# Fitting a minibinder to RuvC

How can a small protein cover a surface that is partly greasy and partly polar? This site on the crossover junction endodeoxyribonuclease RuvC mixes hydrophobic side chains and glycines with polar and charged groups, so a binder must bury the former while leaving the latter partners or access to water. Ours is a 64-residue minibinder that approaches with two helices. All structures and binding outcomes here are computed predictions, not measurements.

Target sequence: MNKIIKVVGIDPSLSNFGIVFGELDIGNNTVVKIERMELTQTESGDTKKSVRVNSDDLRRASEIWKKAKPIIEQAQLIFCELPVGSQSSRAQTSYGICIGVLACIDKPLIQVTPIEIKKFVAGKKTTTKEEIIAWATQKHPEAPWLTRKEKGKVKLVNKNEHLADAIAAIHTGMQTDQYRQIASVLSSLI

Starting design: NKGGLNMTQEELKEAVRIVSHAIKFEEKILAAAEASGDVKKAKLAREVLQDYYRMLKDALDQLQ

A model of the two together, with the target as the first chain:
Amino acid sequence: MNKIIKVVGIDPSLSNFGIVFGELDIGNNTVVKIERMELTQTESGDTKKSVRVNSDDLRRASEIWKKAKPIIEQAQLIFCELPVGSQSSRAQTSYGICIGVLACIDKPLIQVTPIEIKKFVAGKKTTTKEEIIAWATQKHPEAPWLTRKEKGKVKLVNKNEHLADAIAAIHTGMQTDQYRQIASVLSSLI
Amino acid sequence: NKGGLNMTQEELKEAVRIVSHAIKFEEKILAAAEASGDVKKAKLAREVLQDYYRMLKDALDQLQ
């Protein structure tokens, strides 16, 4: 019997929060499909109100969580790329807010690092946005990728990199011992 | 109130939860930096925490 679970992949960022939803066959260790992809883009508000930049980050995080929560609630297992911290106060503030959003997830969560993703997708080298998009679109050509028309041609847009990274988090997380343990437990319950 | 976060009461409650997690995370960073004598990292963590405390206050001021 096929053991299908619903999964979510996340590429967290205040500016470009990528989330994908799909089906994982834990018996065959195969991502069957990616049915839904959402990119939540937020930016600093242009407000003449006395909203401080830090309060704006909280509004942005709240917008992200509002959209992500119902998608996460539909899944049994969440995969997430761990965001990278920064040396600047402003960037570290935004990073910690993203950590705060991730901490609100009450589902089993597998975290992967950017280095783990790069090793899995492209070996040991840095991965360009074009390379991660090409890899992910070859794996999941039926996923609802973002496109634009250019001189009558349908072209993939560069912001797909955030959705591709979210898909890569799923595939990379499936290589972990943590995944094997969780999949074994879920298989015995289904 | 257009001068506030312009968020619903439910959004404000979730925001308080989010920033509370961010505070706990950054407090651990500060404690580790102080224990290791990393003055630069401790200073950064304190600045970040001040931002979070202000966010928390702004959200709490708008809750009923």

Each design adds edits to the running best, which at first is the starting design. Edits always refer to the binder.

## 1. H21Q and E26I

Q: Does binding get better or worse with H21Q and E26I?

A: Much worse, the prediction says. In helix 1, the binder's H21 lies against target G100 and A103, while its E26 hydrogen-bonds to target Q92. The edits remove a flat ring and a polar partner, but the design has no reliable pose, so the contacts cannot show which loss matters. Neither edit is kept.

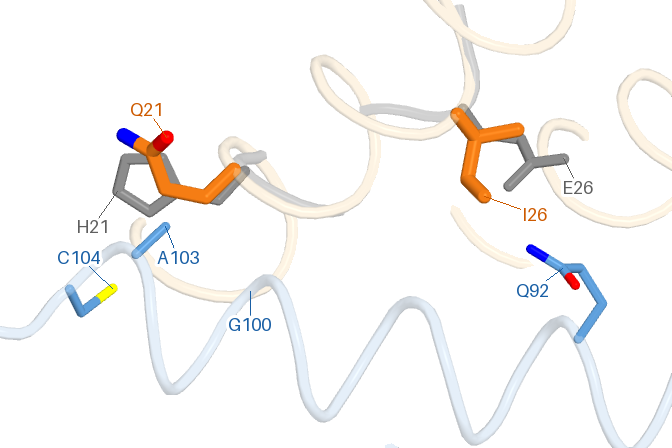
H21Q and E26I near target Q92, G100, A103 and C104, with old side chains gray, new ones orange and target residues blue. In every panel, a dashed line is a polar contact in that particular model; some don't hold up in repeat predictions, and the text doesn't count them.

## 2. M55N and A59E

Q: What is the binding verdict on M55N and A59E?

A: Unfavorable: far weaker predicted binding. The binder's M55, in helix 2, rests on target N54 and I97. Asparagine keeps N54, reaches L58 and hydrogen-bonds to S55, but loses I97. Binder position 59, previously without steady contact, now grazes target L58 with a glutamate. Polar groups may be poor company for these hydrophobic residues. Both edits are dropped.

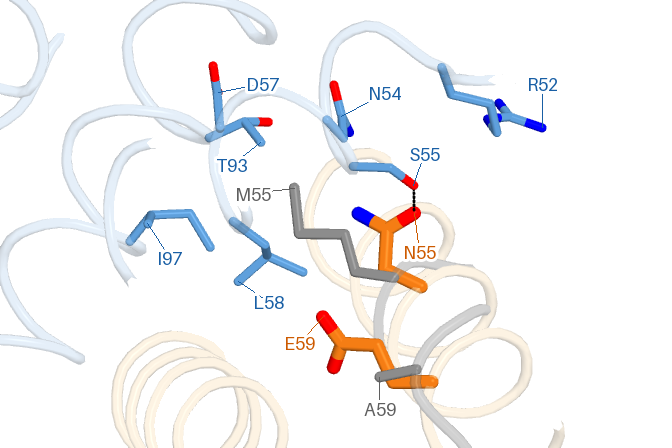
M55N and A59E with target N54, S55, L58 and I97.

## 3. Y52L and M55I

Q: After Y52L and M55I, does binding go down?

A: Yes, it is predicted to fall sharply. The binder's Y52, in helix 2, hydrogen-bonds to the backbone of target T93 and covers T93, G96 and I97. Leucine cannot form that bond and retains only I97. Isoleucine at binder position 55 trades target I97 for L58, so hydrophobicity alone seems insufficient there. The running best stands.

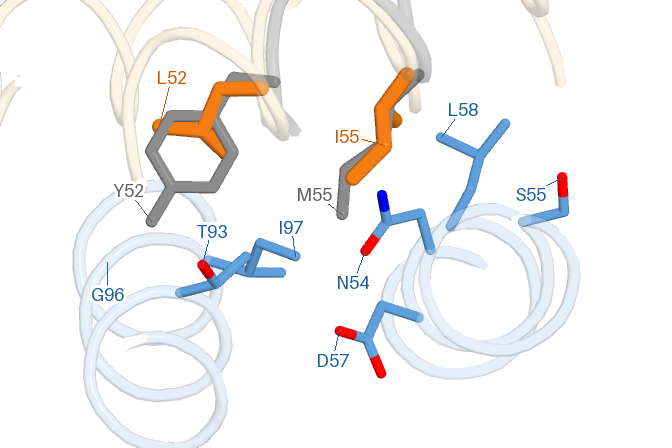
Y52L and M55I with target N54, L58, T93, G96 and I97.

## 4. A22L and E47L

Q: How do A22L and E47L change binding?

A: They severely erode predicted binding. The binder's A22, in helix 1, sits against target I97, whereas its E47, in helix 2, only brushes target S89. Leucine may be too large for the alanine's space, but no dependable pose emerges to check this. Neither edit stays.

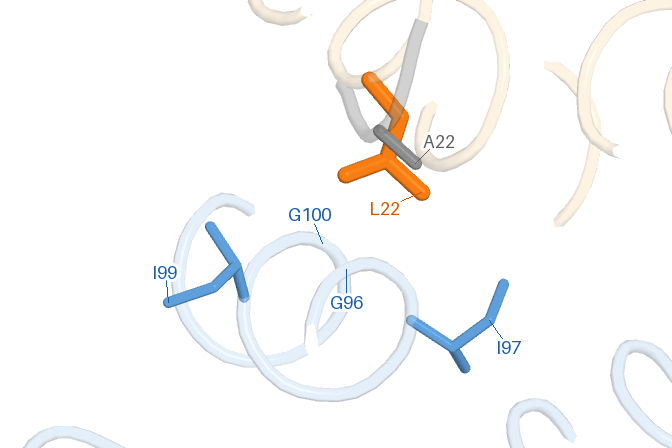
A22L beside target G96, I97, I99 and G100.

## 5. L5Q and E47K

Q: Are L5Q and E47K an upgrade over the running best?

A: No, they are a sideways move for predicted binding. The binder's loop residue L5 leans on target S55, while glutamine merely skims R59. At binder position 47, lysine settles more fully against target S89. Both positions appear tolerant, although opposing effects could cancel. The running best is unchanged.

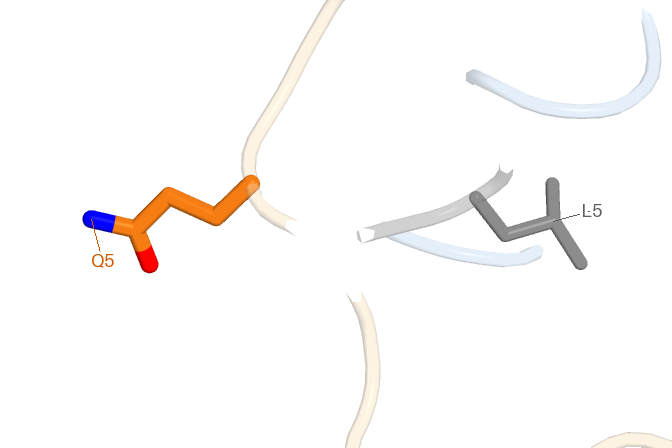
L5Q, with the old binder laid onto the new pose and no target residue close enough to be drawn.

## 6. K2M and E14D

Q: Is binding gained or reduced with K2M and E14D?

A: Gained, according to the prediction. Binder position 2, in the loop, has no steady target contact either way. In helix 1, the shorter D14 still rests on target W65 but gives up the glutamate's hydrogen bond to W65 and salt bridge with K69. Elsewhere, binder E11 gains a backbone hydrogen bond with target S62, and binder M55 reaches target D57. A small shift in seating may outweigh the lost bonds. Both edits enter the running best.

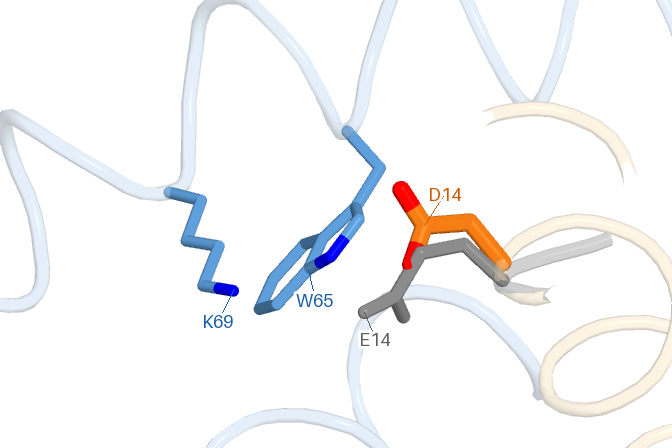
E14D with target W65 and K69.

## 7. D51E and Y52H

Q: Does binding get better or worse with D51E and Y52H?

A: Better, most likely, by the prediction. In helix 2, the binder's D51 hydrogen-bonds to target T93, while E51 only grazes N54 and T93. Binder H52 preserves the tyrosine's bond to the target T93 backbone and its packing on G96 and I97, but loses a bond to the Q92 backbone. Binder V19 gains target I97, while binder E26 loses its bond to target Q92. The smaller ring may let the helices settle better, though the contacts do not clearly explain the gain. Both edits carry forward.

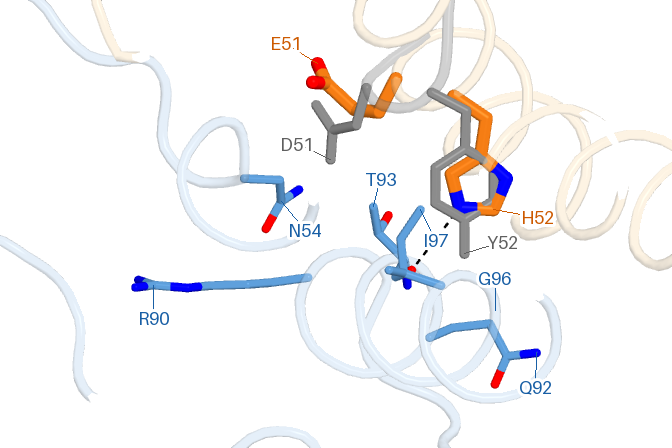
D51E and Y52H with target N54, Q92, T93, G96 and I97.

## 8. F25V and H52L

Q: What is the binding verdict on F25V and H52L?

A: Unfavorable: much weaker binding is expected. The binder's F25, in helix 1, spans target Y95 and I99, but valine reaches only I99. Binder L52 loses the backbone hydrogen bond and hardly meets target T93 or I97. Binder V19 and A22 also leave I97. This echoes design 3, although leucine again shares the result with another edit. Both are discarded.

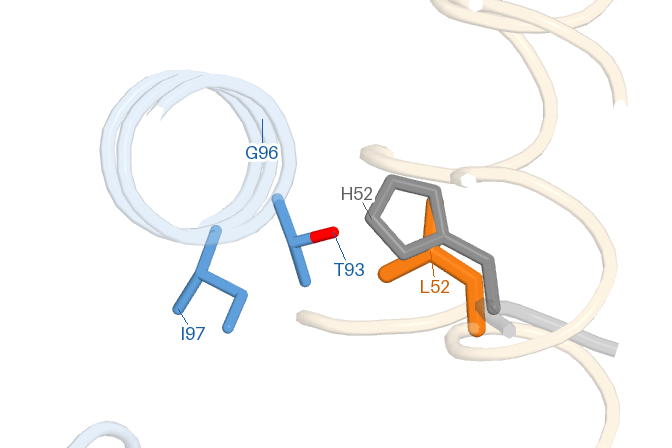
H52L with target T93, G96 and I97.

## 9. F25L and L44F

Q: After F25L and L44F, does binding go down?

A: Yes, steeply, in the prediction. Like valine, leucine at binder position 25 keeps target I99 but loses Y95, suggesting that the aromatic ring supplies useful reach. In helix 2, the binder's L44 lies on target Q87 and S89. Phenylalanine adds S88 and Q92, yet that wider coverage does not rescue the pair. Neither edit is retained.

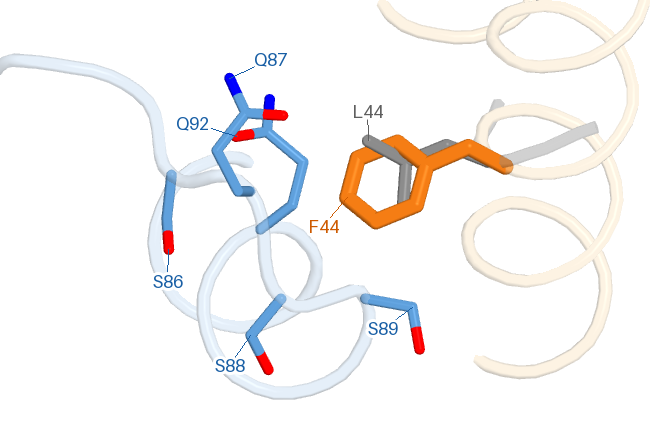
L44F with target Q87, S88, S89 and Q92.

## 10. M2K and I29L

Q: How do M2K and I29L change binding?

A: They boost predicted binding. Binder position 2 returns to lysine, still without steady target contact. At binder position 29, in helix 1, isoleucine and leucine both just brush target Q92. The contacts do not explain the gain. Leucine generally suits helices better than isoleucine, so a steadier binder is one possibility. Both edits join the running best.

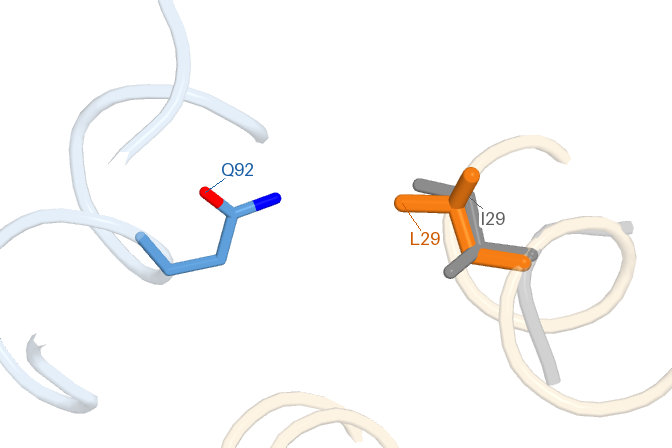
I29L near target Q92.

## 11. H21K and V48I

Q: Are H21K and V48I an upgrade over the running best?

A: No, they are a large predicted downgrade. Lysine at binder position 21 moves from target G100 and A103 to A103 and C104. Glycine has no side chain, so a flat histidine may cover it better than either lysine or the glutamine of design 1. In helix 2, the binder's V48 touches target Q92 and T93, but the larger isoleucine keeps only Q92. Both edits are left behind.

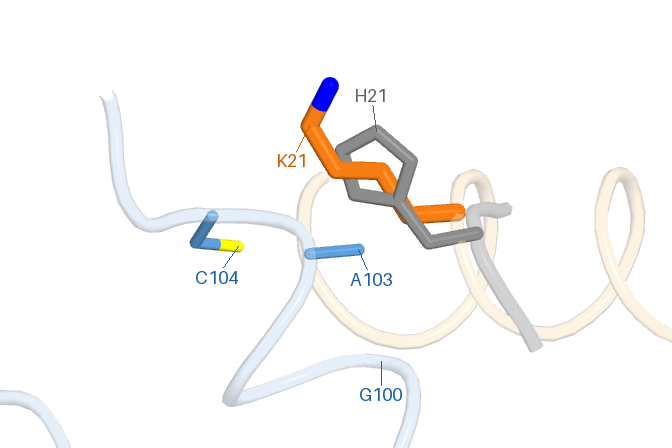
H21K with target G100, A103 and C104.

## 12. E51H and A59I

Q: Is binding gained or reduced with E51H and A59I?

A: Greatly reduced, by the prediction. In the running best, binder E51 now hydrogen-bonds to target N54. Histidine packs against N54 and T93 without that bond. Binder I59 presses on target L58, which alanine only grazes, while binder A15 loses L58 and binder E11 loses its backbone bond with target S62. The added bulk may disturb the seating of helix 1. The running best stands.

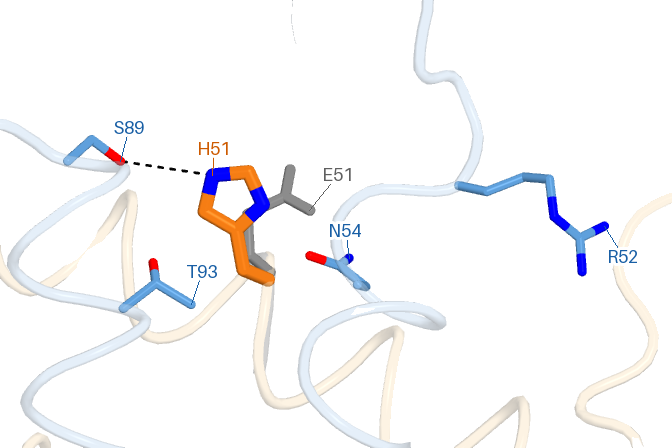
E51H with target R52, N54, S89 and T93.

## 13. L44F and D58Y

Q: Does binding get better or worse with L44F and D58Y?

A: Far worse, the prediction says. Binder F44 adds target S88 to the Q87, S89 and Q92 that leucine now covers. Further along helix 2, binder Y58 rests on target S55, which aspartate scarcely reaches. Added contact does not explain a loss. Since F44 also appears in design 9, its bulk may fit this polar stretch poorly, though it is never tested alone. Neither edit is kept.

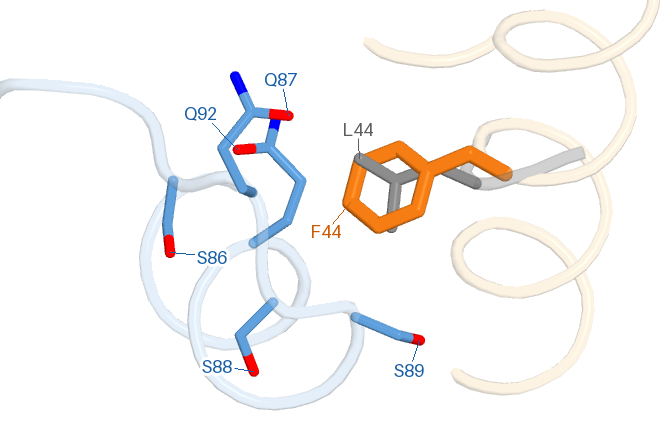
L44F with target S86, Q87, S88, S89 and Q92.

## 14. R17I and L44I

Q: What is the binding verdict on R17I and L44I?

A: Indifferent: no real change in predicted binding. The binder's R17, in helix 1, packs on target C104 and hydrogen-bonds to its backbone, whereas isoleucine makes only glancing contact. Binder I44 retains leucine's three partners. Binder E47 gains a hydrogen bond to target S89, while binder E51 loses its bond to target N54. Gains and losses may balance. The running best is unchanged.

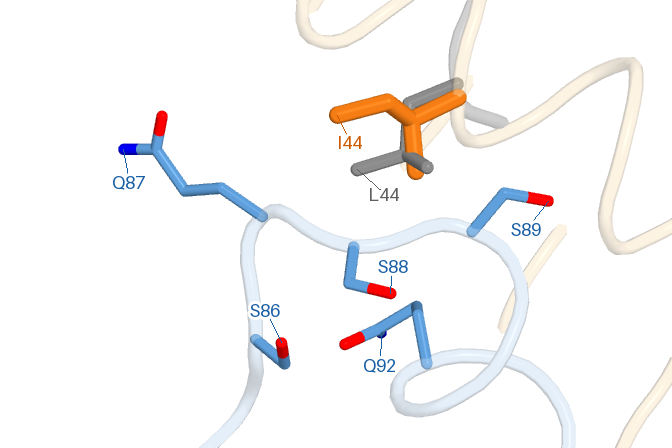
L44I with target Q87, S89 and Q92.

## 15. E51D and H52Y

Q: After E51D and H52Y, does binding go down?

A: Yes, it is predicted to go down. These edits undo design 7. Binder D51 hydrogen-bonds to target N54 and T93, binder Y52 bonds to the target Q92 and T93 backbones, and binder E26 regains target Q92. However, binder A22 loses target G96 and binder M55 loses target I97. Close central packing may matter more than extra hydrogen bonds. Both edits are dropped.

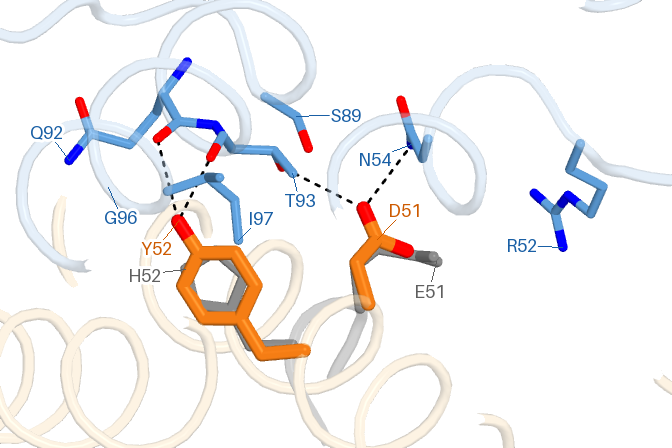
E51D and H52Y with target N54, Q92, T93, G96 and I97.

## What this target wants

The overall best is design 10, which carries E14D, I29L, D51E and Y52H. It has a confidently modelled interface and is predicted to bind far better than the starting design.

Final sequence: NKGGLNMTQEELKDAVRIVSHAIKFEEKLLAAAEASGDVKKAKLAREVLQEHYRMLKDALDQLQ

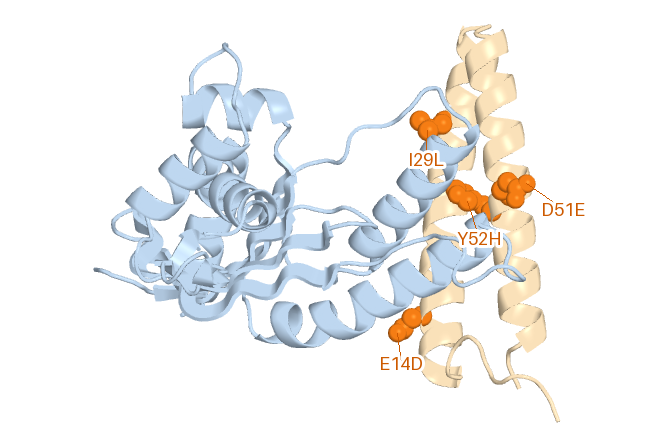
The whole final complex, with the target pale blue, the binder pale orange and side chains that differ from the start as orange spheres.

The predictions favor close packing along the target helix that runs from Q92 to C104. Binder I18 covers target A61, G100 and V101, while binder V19, A22, H52 and M55 surround target I97. The preferred binder side chains are a flat histidine at 21, a small alanine at 22, an aromatic phenylalanine at 25 and a flexible methionine at 55. Position 52 appears to need a ring that can hydrogen-bond to the target T93 backbone, with H52 and E51 favored together over tyrosine and aspartate.

Toward the edges, the predictions favor leucine or isoleucine at binder position 44 and valine at 48. Binder D14 and L29 belong to improved designs, though neither is tested alone. Binder positions 5, 17 and 47 seem more forgiving.

The predictions argue against leucine at binder position 52, smaller aliphatic residues at 25, and extra bulk at 22, 44, 48, 58 or 59. Because the edits come in pairs, each warning is an inference. Across these designs, preserving the central fit looks more valuable than adding contacts or hydrogen bonds.